# Minibinder variants against a Paenibacillus peptidase

A tyrosine next to a proline marked one end of the site on this Paenibacillus peptidase, a largely helical patch that also held leucines, further prolines and several glutamates. A 66-residue minibinder faced it with two helices. Every structure and outcome here was computed, and none rested on a measurement of binding.

Target sequence: MLTLSDLGGSYDAIYSLGHNCLPGVQMTRSGLRLYSGPIDWMGSPHLSGVSRALQERFAHFMELENMSIVGIDPNAGCYLVKDQAYGIVSNHDFPAIHPDTPYALLPYPEFRAKMKRRTERMLHKIGTAERMLFIRTEGSYPELYELQQVLSKMVRGKFNILYVQHGPAAGIEELGWRIPHVCALHIPQVADLFHDNDVYWRQILSGISHR

Starting binder sequence: MNPEEKVFIRQARQYSEYLKESGKKNKIIKKSLKEFKKQLREKLKEVKEHPEEFSEEFKKEIEKLL

A model of the two together, with the target as the first chain:
């Protein structure tokens, strides 16, 4: 079990593991996002799918035959494109200016090249970094335990997981989850997920730097 | 061509090339190429029916993809 103060110091790599754009946005606001990860701009509602993607080194991630259009994100102006292999949904990569299905995926070759670069970079950092931080919002105790087990087998160096969930908290509360490598926190459920907790995110990330 | 037409053609060419190459060893992808060419034929029909909305160059570039 890690406390918030145990997260402090410098990291060689910092990555979002979802569940949506929030960790990446907050990393940017704190000066911690020096590069994009493979799922920074996606929805990943099932942490077990992210853990499996990591374990398999993203082998099936966003292969064309596994992709389906499942809706439109009106705020992003993009299709929701689901990867059936891992249950991860792109919502910032396929502009909804092509209403017919074959045209919706026109950007796929550029998208695939981008995802390949981002996944290869993250896997390289996993094999080389001395100290890594992974940031995840939403999940469950069993899913976080599984994630830490997968990462413990993969990460060459040291790593920590910052887990943040939303609920009826008054501020930053430690969950007391007894999971190795995991600092589990609870912050308020808010109307504007991307802005209303900025004060708490600044506090959470304030002791962390990217070297 | 205008910026939207240029983006469409660039992406359609790249996508066609990906489907063609990947379809050599993948029947699902080969079917996707056939479906994409069908959709391009439908787009070409729309372009021909609305010459005031689409450039002649755009029409010719779609024809090259078929």
């Amino acid at each position: 079990m890690l406390t918030l103060s145990d997260l402090g110091g410098s990291y060689d790599a910092i990555y979002s593991l979802g569940h949506n754009c929030l960790p990446g946005v907050q990393m940017t606001r704190s000066g911690l996002r020096l590069y994009s990860g493979p799922i920074d701009w996606m929805g990943s509602p099932h942490l077990s799918g992210v853990s499996r993607a990591l374990q398999e080194r993203f082998a099936h991630f966003m292969e064309l035959e596994n992709m389906s259009i499942v809706g439109i994100d009106p705020n992003a102006g993009c299709y929701l494109v689901k990867d059936q292999a891992y249950g991860i949904v792109s919502n910032h990569d396929f502009p909804a200016i092509h209403p017919d299905t074959p045209y919706a995926l026109l950007p796929y070759p550029e998208f695939r090249a981008k995802m390949k670069r981002r996944t290869e970079r993250m896997l390289h950092k996993i094999g080389t970094a001395e100290r890594m931080l992974f940031i995840r919002t939403e999940g469950s105790y069993p899913e976080l335990y599984e994630l830490q087990q997968v990462l413990s087998k993969m990460v060459r160096g040291k790593f920590n997981i910052l887990y943040v969930q939303h609920g009826p908290a008054a501020g930053i509360e430690e969950l007391g989850w007894r999971i190795p490598h995991v600092c589990a926190l609870h912050i308020p459920q808010v109307a504007d997920l991307f802005h209303d907790n900025d004060v708490y995110w600044r506090q959470i990330l304030s002791g962390i730097s990217h070297r | 061509m205008n910026p939207e037409e240029k983006v469409f053609i660039r992406q359609a060419r790249q996508y066609s090339e990906y489907l063609k190459e990947s379809g050599k060893k993948n029947k699902i992808i080969k079917k996707s190429l056939k479906e994409f060419k069908k959709q391009l034929r439908e787009k070409l029909k729309e372009v021909k029916e609305h010459p005031e909305e689409f450039s002649e160059e755009f029409k010719k570039e779609i024809e090259k993809l078929l």

Binder helix 1 ran along target L106 to R112, while helix 2 reached from target L64 and E65 to P102 and Y103. Each candidate carried one or more swaps in the incumbent, the best binder up to that point.

Candidate 1. E35->M and Q39->W changed helix 2. E35 had no steady target contact, whereas Q39 lay against target P102 and Y103, with a backbone hydrogen bond to the latter. The candidate ranked worse than the start. It gave no reliable pose, and although losing the glutamine's hydrogen bond was a plausible cause, the swaps were not separated.

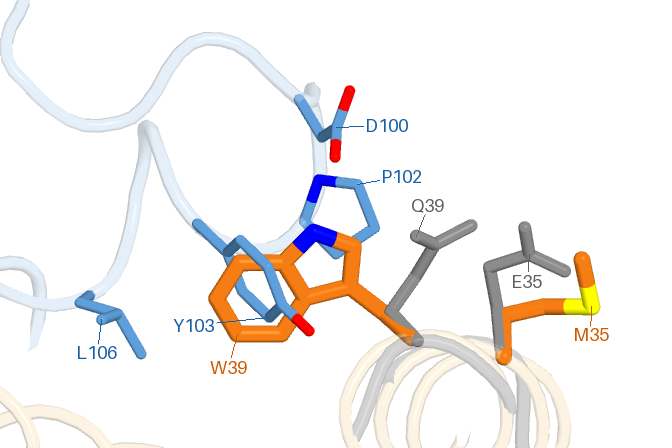
Q39->W and E35->M overlaid on the incumbent's pose near target P102, Y103 and L106, with old side chains gray, new ones orange and target residues blue. Dashes in these pictures mark polar contacts in a single prediction; the discussion ignores those that don't recur across predictions.

Candidate 2. Q39->V alone replaced the same glutamine beside target P102 and Y103. The modelled interaction got weaker. The binder could not be placed with confidence, but short, nonpolar valine probably lacked the reach and polarity useful at this spot.

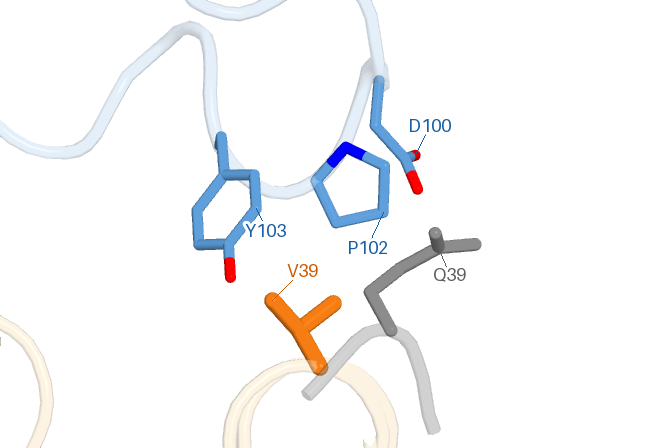
Q39->V beside target D100, P102 and Y103.

Candidate 3. R10->I and Q14->V in helix 1 came with F36->K in helix 2. R10 had formed a salt bridge with target E110, Q14 had touched target P109 and E110, and F36 had covered target Y103 and L106. The set was expected to reduce affinity. No dependable pose emerged. Removing a charge pair and putting lysine against a nonpolar surface were both possible costs.

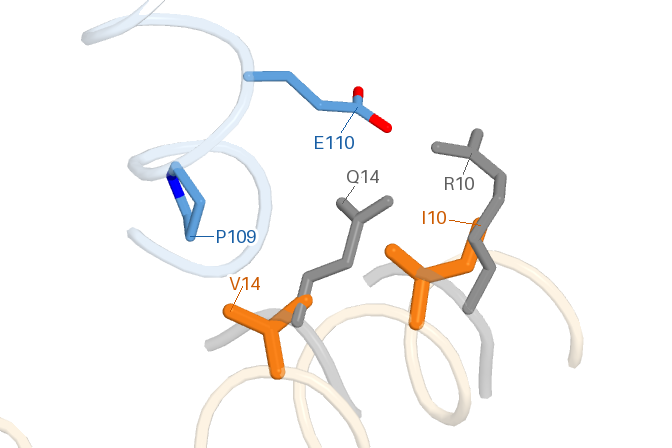
Q14->V and R10->I overlaid on the incumbent's pose near target P109 and E110.

Candidate 4. A12->V in helix 1 and L40->I in helix 2 altered residues that only grazed target L106 and Y103, respectively. This pair underperformed in silico. Its placement was uncertain, so contacts offered no explanation, though both new side chains were beta-branched, a shape that helices tend to disfavor.

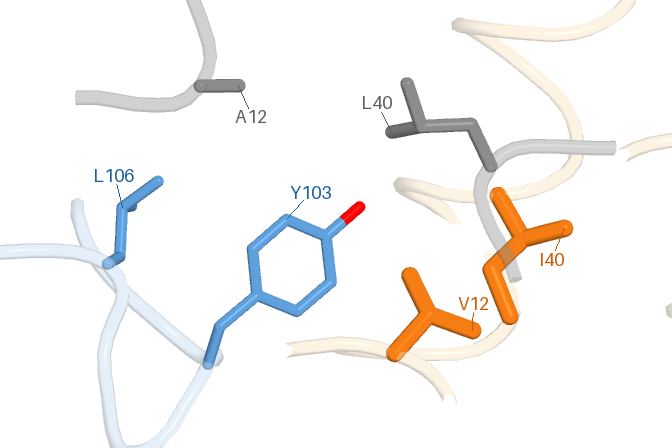
L40->I and A12->V with target Y103 and L106.

Candidate 5. L19->H replaced a helix 1 leucine in marginal contact with target L64. The swap was expected to hurt. The model settled on no clear arrangement, and polar histidine may have suited the edge of this hydrophobic patch poorly.

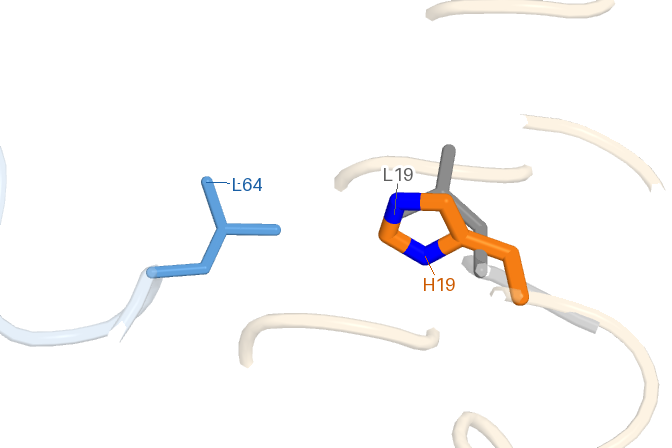
L19->H overlaid on the incumbent's pose beside target L64.

Candidate 6. Q11->F and L40->K changed one position in each helix. Q11 had rested on target L106 and P107, and L40 had brushed target Y103. The result ranked worse. Without a trustworthy pose, the effect of the bulky ring could not be told from that of the added charge.

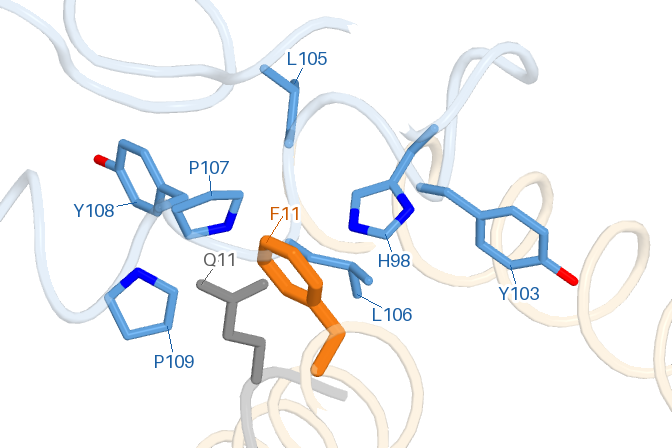
Q11->F overlaid on the incumbent's pose near target Y103, L106 and P107.

Candidate 7. F8->K, R10->H and Q14->F all fell in helix 1. F8 had leaned on target Y103 and L106, R10 had paired with target E110, and Q14 had met target P109 and E110. Together they weakened the modelled interaction. The geometry was unresolved, but losing the ring at position 8 or the salt bridge could have contributed.

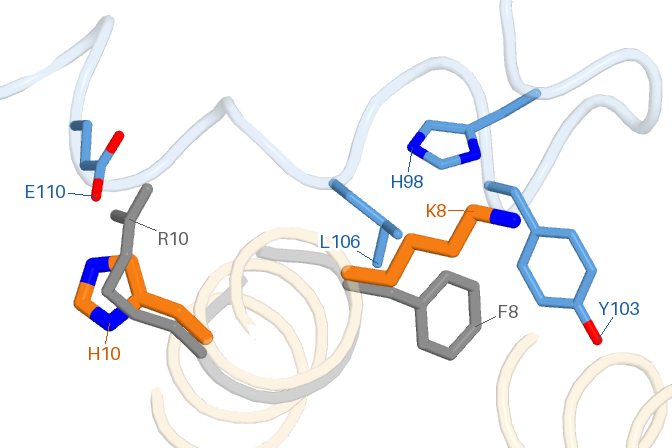
F8->K and R10->H overlaid on the incumbent's pose near target Y103, L106 and E110.

Candidate 8. S32->I replaced a small helix 2 residue with no lasting target contact. The candidate ranked far better and became the incumbent. I32 reached target L64 and P102, and binder Y15 gained contacts with target P102 and L105. Isoleucine probably filled a hydrophobic gap that polar serine had left open.

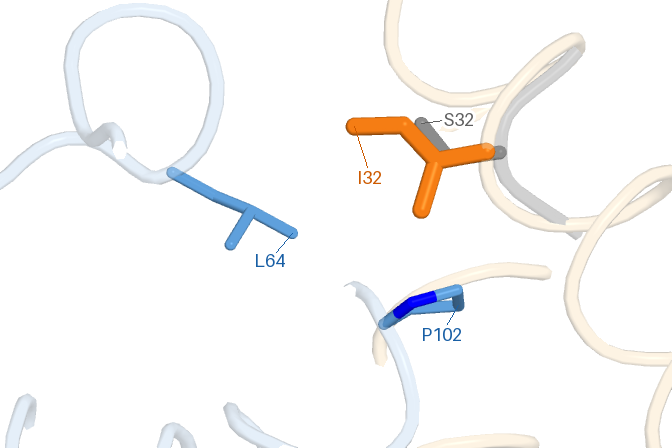
S32->I with target L64 and P102.

Candidate 9. I32->V trimmed one carbon from the side chain touching target L64 and P102. It underperformed the incumbent in silico, so isoleucine stayed. V32 held no steady contact, and binder Y15 lost target P102. Being nonpolar was apparently not enough without the length to span the gap.

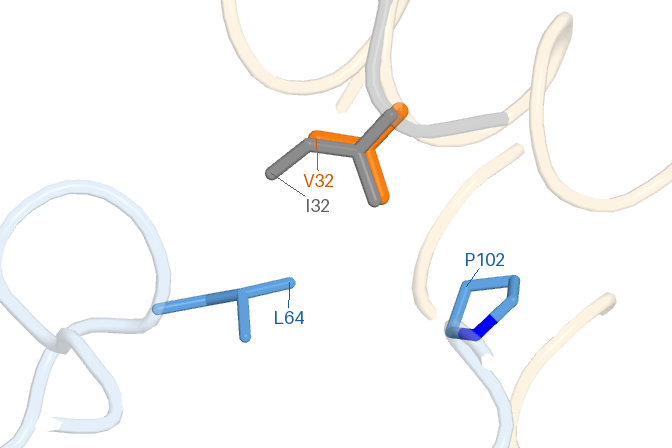
I32->V with target L64 and P102.

Candidate 10. Y15->L in helix 1 was paired with K43->V in helix 2. Y15 had sat among target P102, L105, L106, Y108 and P109, while K43 had only skimmed target Y103. The pair was expected to reduce affinity sharply. No reliable pose was found. Loss of the well-connected ring seemed the likelier cause, though it was not isolated.

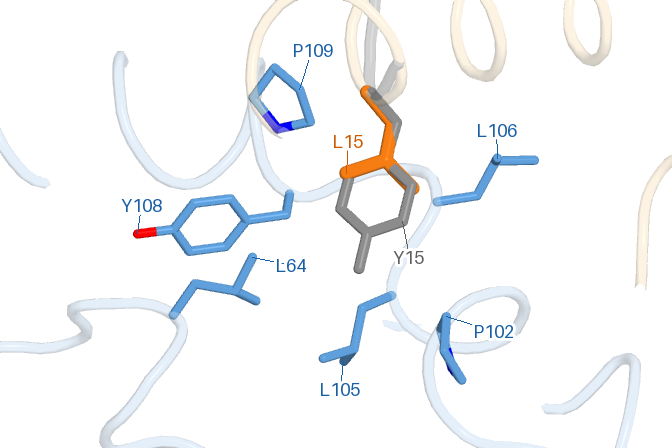
Y15->L among target L64, P102, L105, L106, Y108 and P109.

Candidate 11. I28->K changed a helix 2 residue lying against target E65, and E53->K changed a loop residue with no stable target contact. The modelled interaction got stronger, and both swaps were carried forward. K28 still touched target E65, although binder Y15 lost target P102 and L105, and binder I32 lost target P102. The contacts did not explain the gain. A more positive binder may have suited the site's glutamates, but neither lysine formed a salt bridge with them.

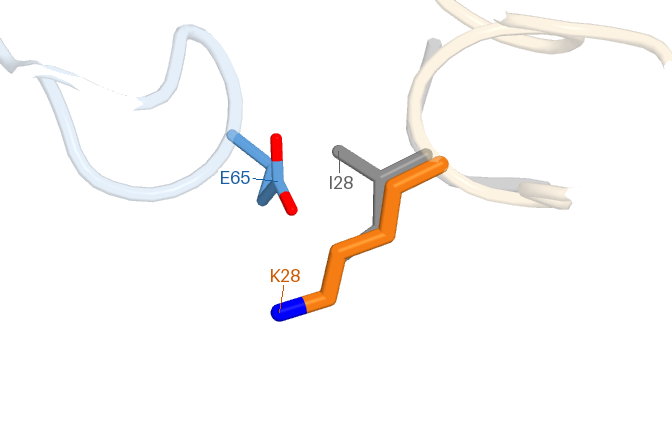
I28->K beside target E65.

Candidate 12. E4->W and Y15->L in helix 1 joined N26->R in a loop. E4 had grazed target H98, Y15 had contacted target L64, L106, Y108 and P109, and N26 had hydrogen-bonded to target E65. The candidate ranked far worse. W4 brushed target I97, and R26 made salt bridges with target E63 and E65. However, L15 kept only target L106 and P109, and binder Q39 lost its backbone hydrogen bond to target Y103. The new charge pairs apparently could not offset the thinner packing.

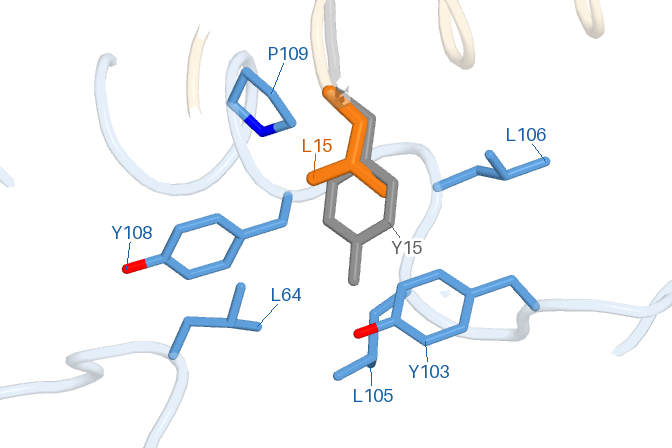
Y15->L with target L64, L106, Y108 and P109.

Candidate 13. F8->E put an acid in place of the helix 1 ring resting on target Y103 and L106. The ranking was essentially unchanged, and the incumbent stayed. E8 lay against target Y103 and hydrogen-bonded to it, while binder Q39 lost its backbone hydrogen bond to that tyrosine. The new bond may have balanced this loss and the missing contact with target L106.

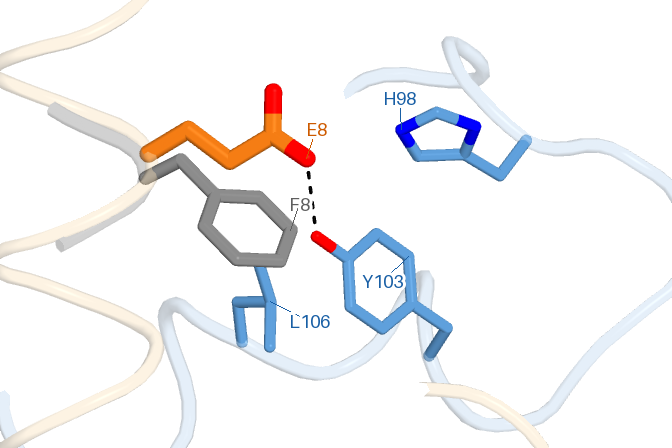
F8->E near target H98, Y103 and L106.

Candidate 14. F8->E, Y15->F and G23->S were combined in helix 1. F8 had touched target Y103 and L106, Y15 had touched target L64, L106, Y108 and P109, and G23 had no regular partner. This candidate far outperformed the incumbent in silico and replaced it. E8 again hydrogen-bonded to target Y103, S23 made no steady contact, and F15 kept the tyrosine's partners. Binder F15, I32, E35 and F36 all gained target P102. Binder Q39 lost its earlier backbone hydrogen bond but was bonded to the backbone of target T101 and Y103. Since F8->E alone had been neutral, the other swaps or the combination probably mattered. Dropping the hydroxyl may have eased nonpolar packing, and serine may have steadied the helix.

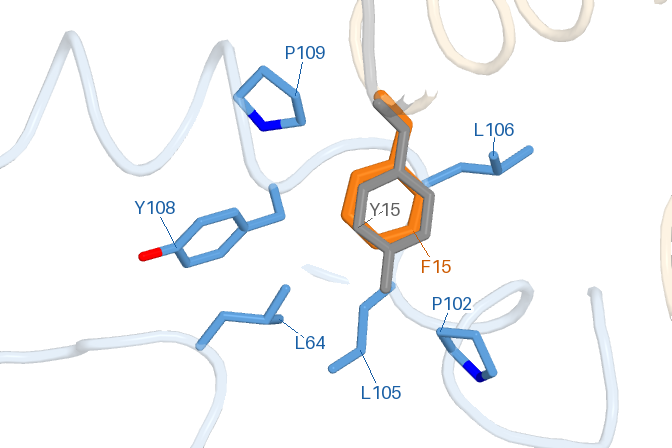
Y15->F among target L64, P102, L106, Y108 and P109.

Candidate 15. Y18->L removed a helix 1 ring lying on target L64, Y108 and R112. Q39->W replaced the glutamine that touched target P102 and Y103 and bonded to the target backbone. The swaps were expected to hurt badly. L18 met target Y108 and P109, and W39 only target Y103. Binder N26 also lost its bond to target E65, and binder I32 lost target L64. Both ends of the interface seemed to loosen, with neither swap singled out.

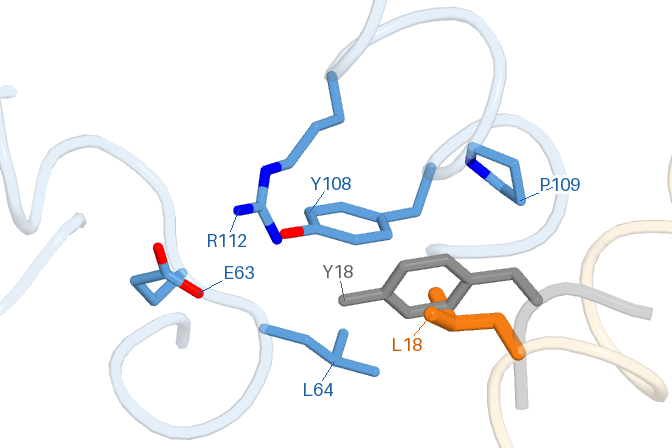
Y18->L near target L64, Y108, P109 and R112.

Candidate 16. Q14->F, F15->V and F36->M spanned both helices. Q14 had adjoined target P109 and E110, F15 had nestled among target L64, P102, L106, Y108 and P109, and F36 had covered target P102, Y103 and L106. The modelled interaction became much weaker. No convincing pose remained, plausibly because a ring at position 14 could not replace those taken from the hydrophobic center.

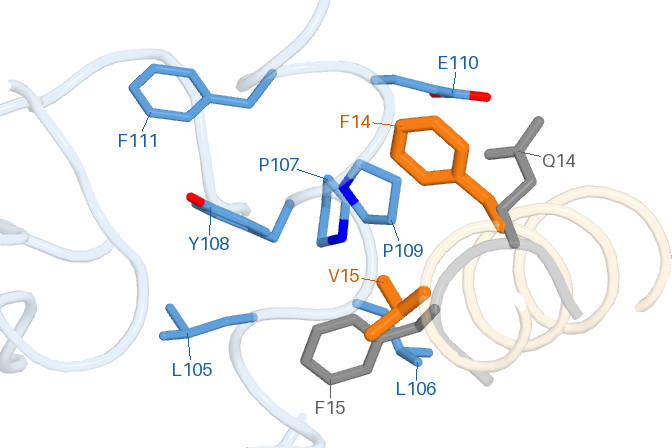
F15->V and Q14->F overlaid on the incumbent's pose near target L106, Y108, P109 and E110.

Candidate 17. E8->R in helix 1 accompanied I32->W and Q39->K in helix 2. E8 had hydrogen-bonded to target Y103, I32 had bridged target L64 and P102, and Q39 had bonded to the backbone of target T101 and Y103. The trio ranked far worse. R8 merely grazed target L106, W32 touched target L64 and L105, and K39 met target P102 and Y103 without hydrogen bonds. Binder Q11 and Q14 lost target P107 and E110, respectively. An oversized tryptophan, the missing bonds or both may have shifted the binder.

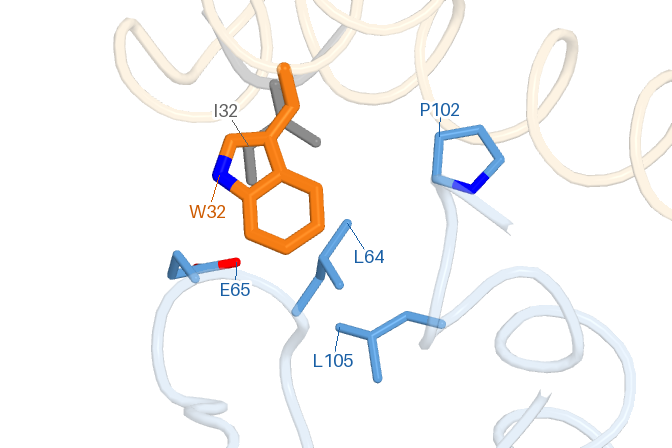
I32->W with target L64, E65, P102 and L105.

Candidate 14 was the best overall, ranking far better than the start with a confidently predicted interface. It carried F8->E, Y15->F, G23->S, I28->K, S32->I and E53->K.

Final binder sequence: MNPEEKVEIRQARQFSEYLKESSKKNKKIKKILKEFKKQLREKLKEVKEHPEKFSEEFKKEIEKLL

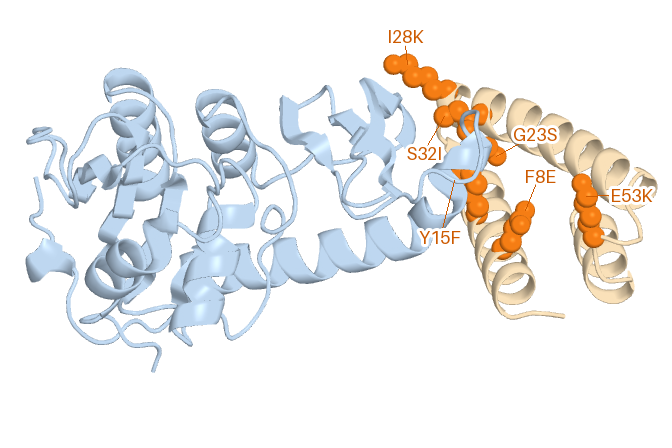
The final complex, with the target pale blue, the binder pale orange and side chains that differ from the start as orange spheres.

The predictions favored a well-fitted hydrophobic center over target L64, P102, L106 and Y108. The clearest case was binder position 32, where isoleucine beat both serine and valine. The best design also had aromatic rings at binder positions 15, 18 and 36, with phenylalanine at 15. Every candidate that removed one of these rings fared worse, though always alongside other swaps.

Around that center, the models favored glutamine at binder position 39 for the target backbone near Y103, and accepted either phenylalanine or glutamate at position 8. The best design placed binder R10 and K28 beside target E110 and E65, although neither was tested alone. The swaps to avoid, as predicted singly, were valine at binder position 32 or 39 and histidine at 19. Combined swaps also cautioned against smaller aliphatic side chains at 15 and tryptophan at 32 or 39.